Mutating a minibinder against a PTS EIIB domain

The target is a PTS EIIB type-2 domain-containing protein from Eubacteriales, possibly represented here by just one domain. The site combines helical residues (V12, G13, T14, I16, M17, K20, L21, N24 and K84) with loop residues (N10, N79, I81, S82 and G83).

Target sequence: MYKIMTICVNGVGTSIMAKKLVSNSISELGYNIKDIEIDETSFSKVETVSCDLLITTAGLGERIPDSVRSHIDVVTVVNMISGKEKMKEALKPYLEKAANDGLISKK

The binder is a 64-residue minibinder that meets the site with its second and third helices.

Starting binder sequence: PAWREALERAMRYDDRGLREAARAFRRFVRERRARGEPVDLESEEMRDALELFEEAVRDVEARQ

Predicted structure:
């Protein structure tokens, strides 16, 4: 199971929207959403996060510790309420890598 | 406008996640207005945000 975690700056009221944005972007890129788990975490828990890909906003992205970046791919986007085409663009190389590694499948 | 109607529709339900989503969407619109950016559906960014929010509303409606 490929695991994606999202972190939002304000932490309030965006988890449903962020999950839907990421899920819709994955589906439009042609991957099986069943192979992918999408959850939310908070910036305060980032040092103990366990996932394959971490999606965050630009302000928080600069603050992600090197210890996390050393073993987790980190993607930065403008916001998690809108910008589906930009989200697809950001996710595409990581999803291609995961598919090439046999972790997810394309439809 | 369609985005105002979607917010009104969301208010019909007692769902914490949807109320949080509505709050975030209202803030998104408010901040765009403050920047002088368009809030009508000619804007791709507005259409994307509205579609996403309307999906959240429909998901809650399906659970009723």
């Amino acid at each position: 199971m490929y695991k994606i975690m999202t972190i939002c700056v304000n932490g309030v009221g965006t988890s449903i929207m962020a999950k839907k944005l990421v899920s819709n972007s994955i589906s439009e890129l042609g991957y099986n959403i069943k192979d992918i788990e999408i959850d939310e975490t908070s910036f305060s828990k980032v040092e103990t996060v366990s996932c394959d890909l971490l999606i965050t906003t630009a302000g928080l992205g600069e603050r992600i510790p090197d210890s996390v970046r050393s073993h987790i791919d980190v993607v930065t986007v403008v916001n998690m309420i809108s910008g589906k085409e930009k989200m697809k663009e950001a996710l595409k190389p990581y999803l291609e890598k995961a598919a090439n590694d046999g972790l997810i499948s394309k439809k | 406008p369609a985005w105002r109607e979607a917010l009104e529709r969301a208010m019909r339900y007692d769902d914490r996640g949807l109320r949080e989503a509505a709050r975030a969407f209202r803030r998104f619109v408010r901040e765009r207005r403050a920047r002088g950016e368009p809030v009508d559906l000619e804007s791709e960014e507005m259409r994307d945000a509205l579609e996403l929010f309307e999906e959240a509303v429909r998901d809650v409606e399906a659970r009723q």

Every structure and outcome here is computed, and none is measured. Each trial mutates the parent sequence, meaning the best design so far, and is compared with it.

Trial 1 is L52E. In the binder's third helix, L52 rests against the target's M17, K20, L21 and I81. Is the L52E variant predicted to bind the target worse?

Result: Yes, worse, and the parent sequence stays. The variant has no reliable modelled placement on the target. A carboxylate is probably costly to bury on this largely hydrophobic patch, even with the target's K20 nearby.

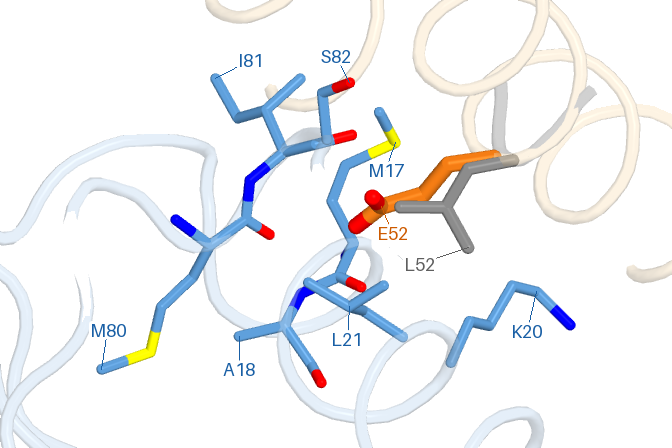
L52E laid onto the parent's pose, with the old side chain gray, the new one orange, and target residues including M17, K20, L21 and I81 blue. Here and below, any dashes link polar atoms that lie close in one sampled model; only those that persist from model to model count as bonds in the text.

Trial 2 is E45L. E45, in the binder's third helix, hydrogen-bonds through its backbone to the target's S82. What verdict would you give E45L for binding the target?

Result: Neutral; predicted binding is flat, and leucine is not adopted. L45 makes the same bond, which plausibly survives because it uses the backbone. Binder E20 loses touch with target G13, and binder L52 with target M17, at no evident net cost.

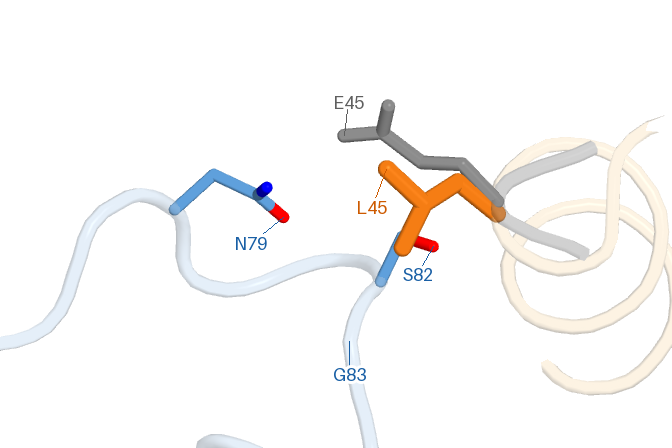
E45L beside target N79, S82 and G83.

Trial 3 is Y13D. Y13 lies in a binder loop and has no consistent contact with the target. Would Y13D be a gain or a loss for binding?

Result: A predicted loss, so tyrosine stays. The complex can no longer be modelled with confidence. No lost contact explains this, though tyrosine may help shape the binder's own loop.

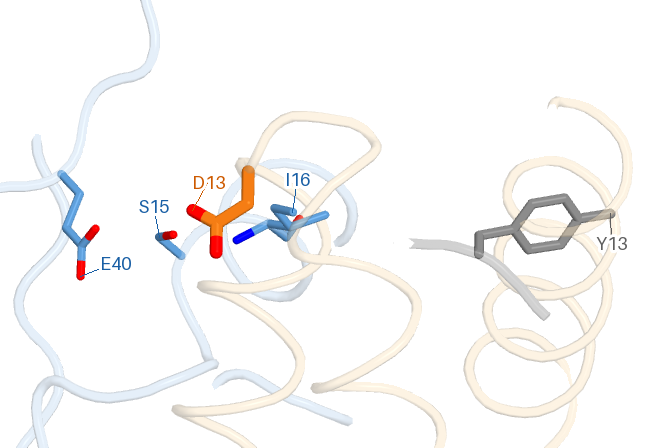
Y13D laid onto the parent's pose, with target S15, I16 and E40.

Trial 4 is A56L. A56, in the binder's third helix, touches the target's K20. Does A56L impair binding?

Result: No, it greatly improves predicted binding, and the variant becomes the parent sequence. L56 reaches the target's I16 and M17 as well as K20, probably covering nonpolar surface that alanine is too short to reach. The surroundings also adjust: binder F25 meets target M17, binder R27 meets target N10, and binder E45 hydrogen-bonds to target N79. Binder E20 and A21 give up their packing on target G13 and M17, respectively.

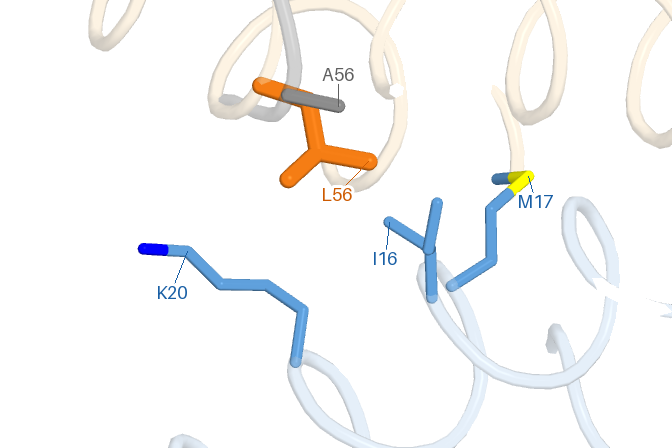
A56L beside target I16, M17 and K20.

Trial 5 is F28L. F28, in the binder's second helix, lies against the target's I81. Quick check on F28L: gain, loss, or wash?

Result: A large predicted loss, so phenylalanine stays. L28 still touches I81, but binder A21 replaces binder F25 against target M17. The broad aromatic ring may fill this space and position the helix in a way that leucine cannot.

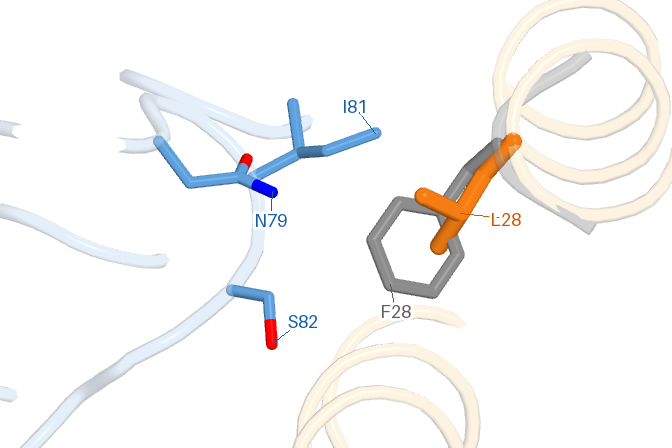
F28L beside target N79, I81 and S82.

Trial 6 is L52V, shortening the binder side chain that covers the target's M17, K20, L21 and I81. Does this change make the design a weaker binder?

Result: Not weaker, just about equivalent in the prediction, and leucine is retained. V52 keeps these contacts except for I81, and binder E51 gains a salt bridge with target K84. Binder A24, R27 and E45 lose their respective links to target T14, N10 and N79. A smaller nonpolar residue apparently covers enough of the patch.

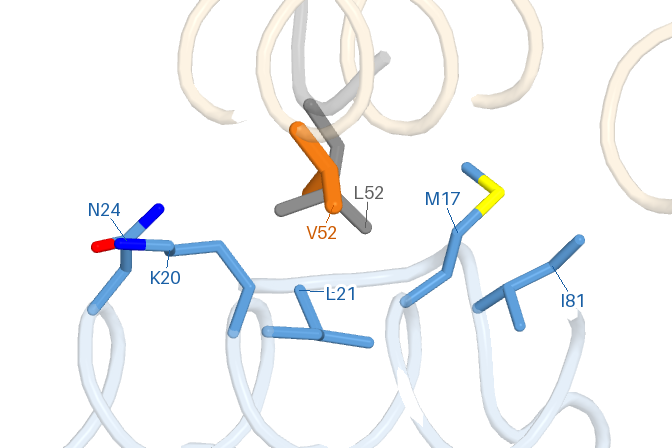
L52V beside target M17, K20, L21, N24 and I81.

Trial 7 is E20T. E20, in the binder's second helix, leans on the target's V12. Is the E20T variant expected to bind worse?

Result: Yes, far worse, and it is discarded. T20 touches target I16 as well as V12, while binder A24 loses contact with target T14. Threonine branches close to the backbone and suits helices poorly, so it may disturb the close fit here.

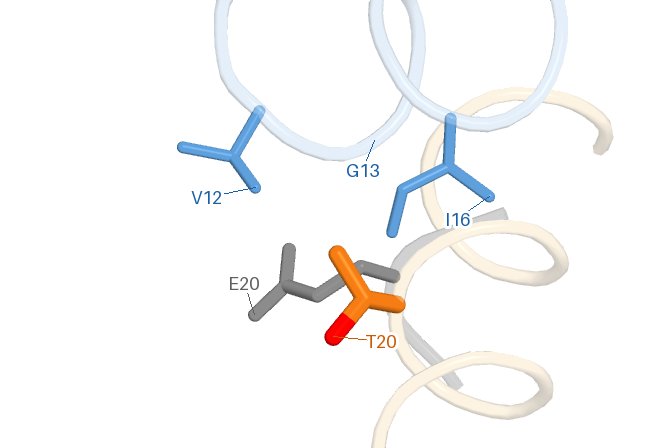
E20T beside target V12, G13 and I16.

Trial 8 is A24S. A24, in the binder's second helix, sits against the target's G13 and T14. What is your verdict on A24S?

Result: Very unfavourable; predicted binding drops sharply, so alanine stays. S24 keeps both contacts and adds hydrogen bonds to T14, including its backbone, while binder A21 replaces binder F25 on target M17. In such close quarters, those bonds may not repay the cost of stripping water from a hydroxyl and shifting the packing.

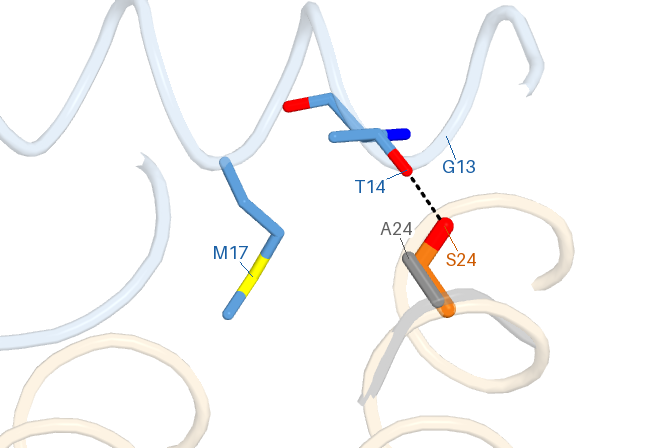
A24S beside target G13, T14 and M17.

Trial 9 is E55D. E55, in the binder's third helix, lies against the target's K20 and hydrogen-bonds to its N24. Would E55D be a gain or a loss?

Result: A predicted gain, and E55D joins A56L in the parent sequence. D55 makes the same contacts, so they do not explain the improvement. A shorter acid may give up less flexibility when it settles into them.

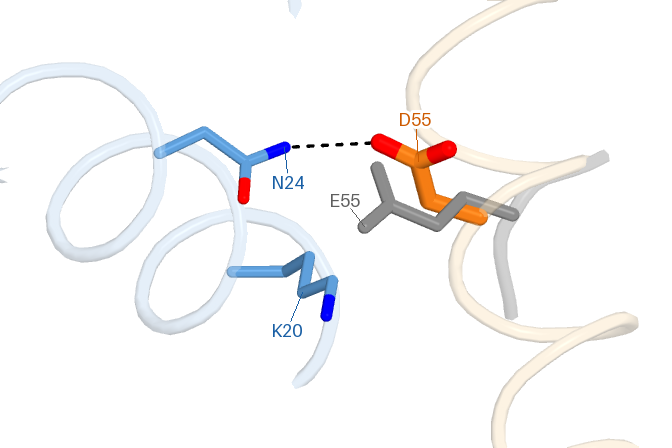
E55D beside target K20 and N24.

Trial 10 is E20A, trimming the binder glutamate that rests on the target's V12. Does E20A impair binding?

Result: No; predicted binding is left intact, though the mutation is not carried forward. A20 only grazes the target's V12, G13 and I16. The acid thus seems dispensable, which suggests that E20T suffers from what threonine introduces. Alanine and glutamate both suit a helix.

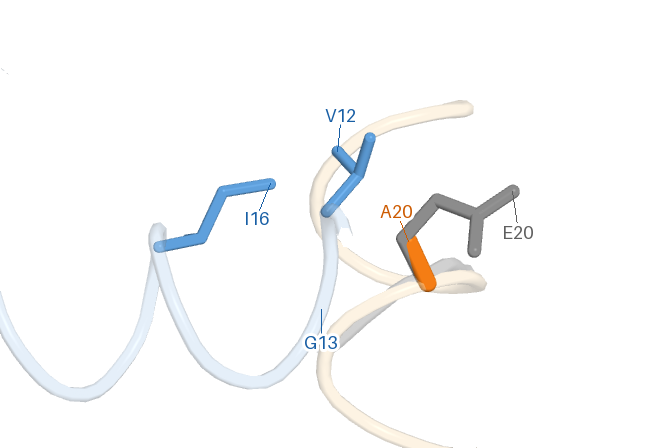
E20A beside target V12, G13 and I16.

Trial 11 is L56A, restoring the binder's original alanine where leucine touches the target's I16, M17 and K20. Gain, loss, or wash?

Result: A large predicted loss, so leucine stays. The variant has no dependable binding arrangement in the model. This mirrors trial 4 and supports the inference that nonpolar bulk here anchors the interface, even with D55 present.

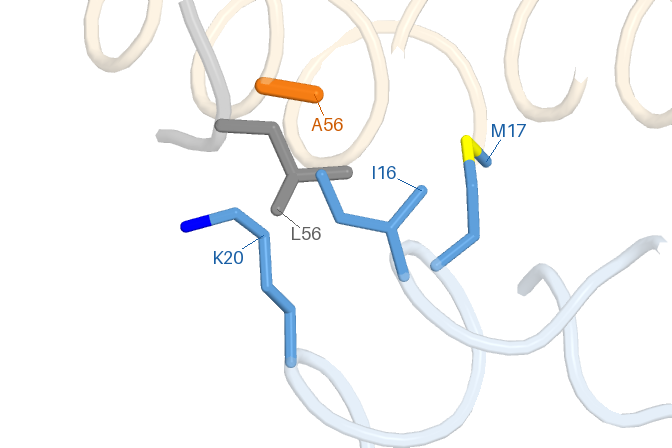
L56A beside target I16, M17 and K20.

Trial 12 is Y13S, at the binder loop tyrosine that has no lasting target contact. Can you tell whether Y13S makes a weaker binder?

Result: Yes, it is predicted to be weaker and is set aside. S13 has no lasting contact either, so the interface offers no explanation. Since neutral serine and charged aspartate both fare worse, the ring itself may matter, perhaps within the binder's fold.

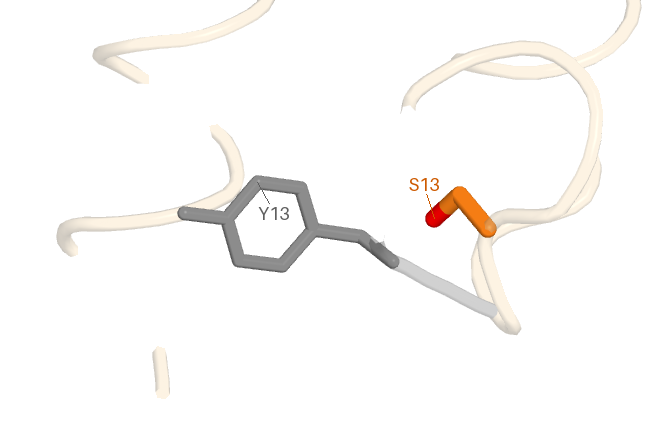
Y13S, with no target residue close enough to be drawn.

Trial 13 is L52I, swapping in an isomer of the binder leucine that contacts the target's M17, K20, L21 and I81. Is this variant predicted to bind worse?

Result: Yes, worse, and the parent sequence stands. I52 trades target I81 for N24, binder E45 loses its backbone bond to target S82, and binder E51 approaches the like-charged target E28. Valine also branches near the backbone and also misses I81, yet is tolerated, so isoleucine's particular shape is the likelier problem.

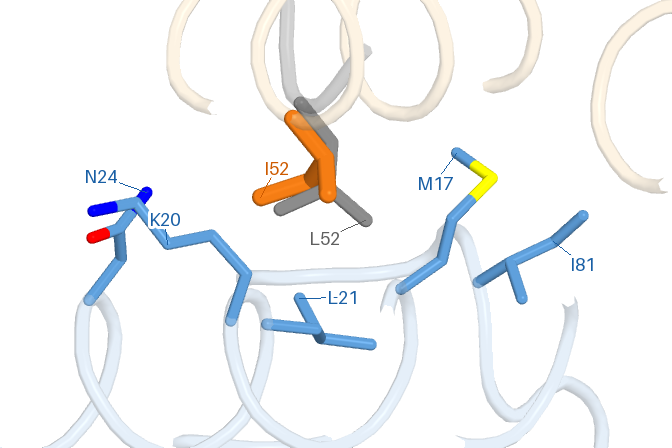
L52I beside target M17, K20, L21, N24 and I81.

Trial 14 is D48Q. D48, in the binder's third helix, touches the target's S82 and hydrogen-bonds to the backbone of its G83 and K84. What verdict would you give D48Q?

Result: Strongly unfavourable; predicted binding falls a long way, so aspartate stays. Q48 keeps the same partners, but binder E45 loses its backbone bond to S82. A short, charged carboxylate probably suits the backbone NH groups where the target's loop enters a helix better than a longer, neutral amide does.

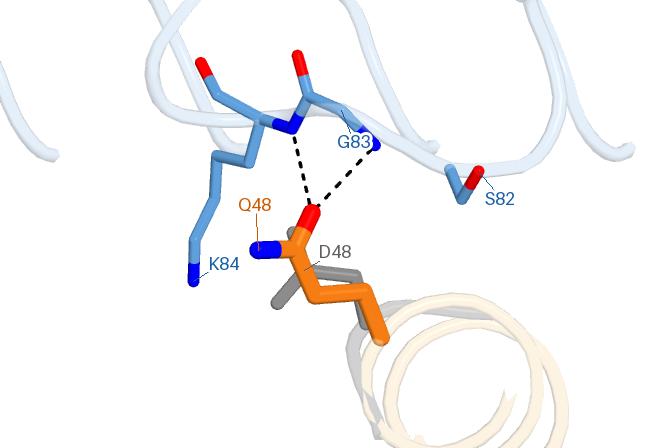
D48Q beside target S82, G83 and K84.

Trial 15 is L52V again, now with D55 in the parent sequence, where L52 still covers the target's M17, K20, L21 and I81. Would it be a gain or a loss this time?

Result: Neither one, in the prediction, and leucine remains. V52 again keeps all but I81. Binder E51 comes near target E28, as it does with isoleucine, so that repulsion alone is unlikely to explain trial 13.

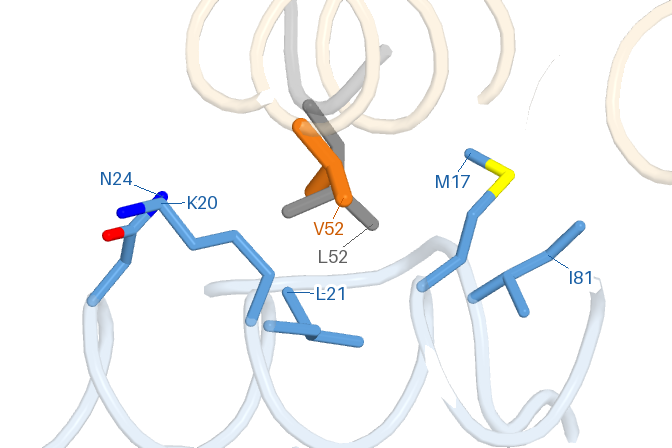
L52V in the D55 background, beside target M17, K20, L21, N24 and I81.

Trial 16 is D59Q. D59, in the binder's third helix, forms a salt bridge with the target's K20. Does D59Q impair binding?

Result: Yes, predicted binding is badly impaired, and aspartate is kept. Q59 offers K20 a hydrogen bond in place of the salt bridge, and binder A21 and F53 gain packing on target M17. These apparently cannot replace a negative charge opposite the lysine.

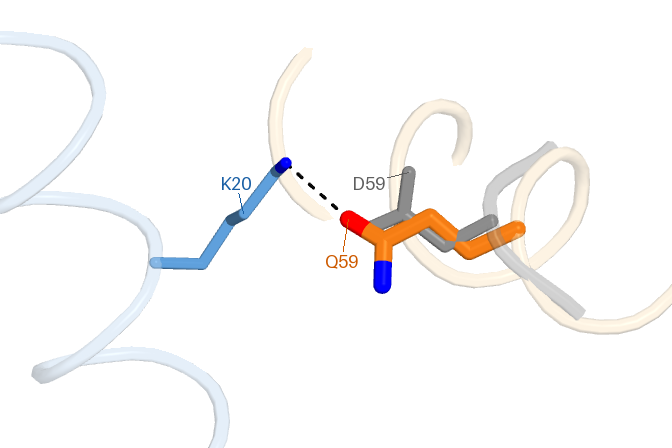
D59Q beside target K20.

Trial 17 is F53Q. F53, in the binder's third helix, only brushes the target's M17. Quick check: gain, loss, or wash?

Result: A large predicted loss, so the parent sequence is unchanged. Q53 also brushes M17, but binder E45 loses its bonds to target N79 and S82, and binder E51 nears target E28. Such distant changes suggest that phenylalanine supports the packing of the binder's own helices.

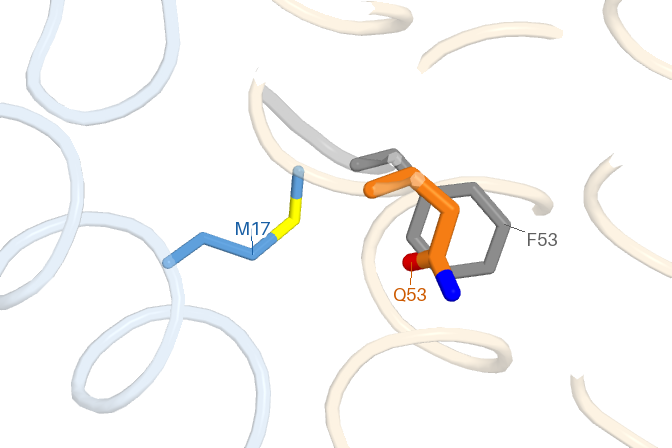
F53Q beside target M17.

Trial 18 is F53D, putting an acid where the binder's ring makes glancing contact with the target's M17. Might this change make a weaker binder?

Result: Yes, a much weaker one in the prediction, and it is dropped. No trustworthy placement emerges. As with glutamine, a polar group probably cannot fill the ring's packing role, and a buried charge would add to the cost.

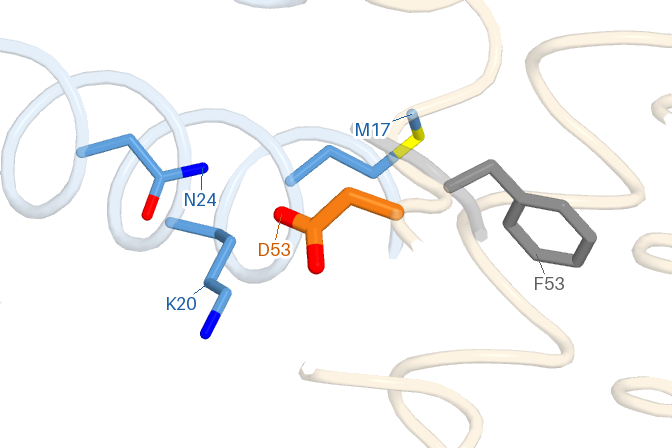
F53D laid onto the parent's pose, with target M17, K20 and N24.

Trial 19 is L52Y, placing an aromatic ring where the binder's leucine meets the target's M17, K20, L21 and I81. Is the L52Y variant expected to bind worse?

Result: Yes, far worse, and leucine stays. The model cannot settle the variant on the target. Tyrosine is probably too bulky for this space, and its hydroxyl may be hard to accommodate.

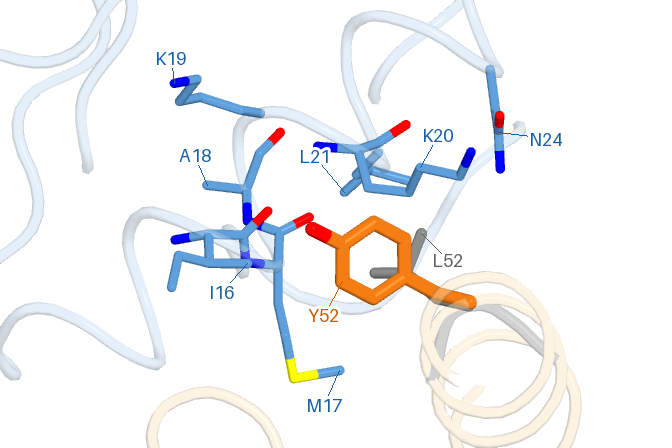
L52Y laid onto the parent's pose, with target residues including M17, K20, L21 and N24.

The best design overall is E55D/A56L. It is predicted to bind far better than the starting design, and its interface is modelled with confidence.

Final binder sequence: PAWREALERAMRYDDRGLREAARAFRRFVRERRARGEPVDLESEEMRDALELFEDLVRDVEARQ

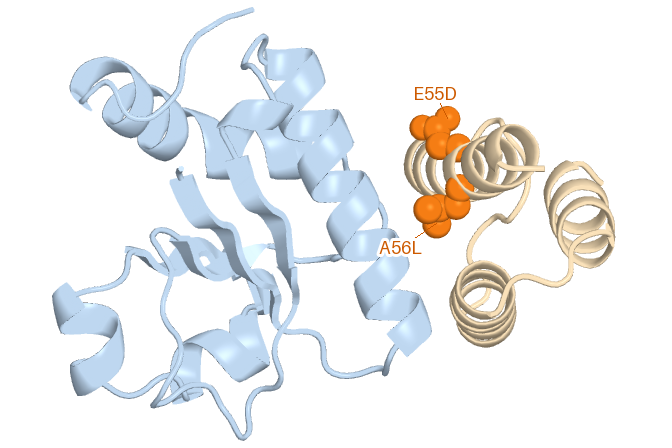
The whole final complex, with the target pale blue, the binder pale orange, and the changed side chains D55 and L56 as orange spheres.

For this target, the predictions favor well-fitted nonpolar side chains over its I16, M17, L21 and I81. Binder position 56 wants leucine over alanine, and position 28 wants phenylalanine over leucine. Position 52 accepts leucine or valine, but fares worse with isoleucine, glutamate or tyrosine. Binder F25 also covers target M17, although it is not itself tested.

Around that patch, the predictions favor short acids on the binder: D59 for the target's K20, D55 for its K20 and N24, and D48 for the backbone of its G83 and K84. Glutamine is a poor substitute at 48 or 59. Binder position 45, which bonds to target S82 through its backbone, tolerates leucine in the starting design.

Against the target's V12 to T14 stretch, the predictions favor alanine at binder position 24 and glutamate or alanine at 20; avoid serine at the former and threonine at the latter, despite the contacts they add. They also favor keeping the binder's aromatic Y13 and F53 over small or polar replacements, even though these rings have little or no contact with the target.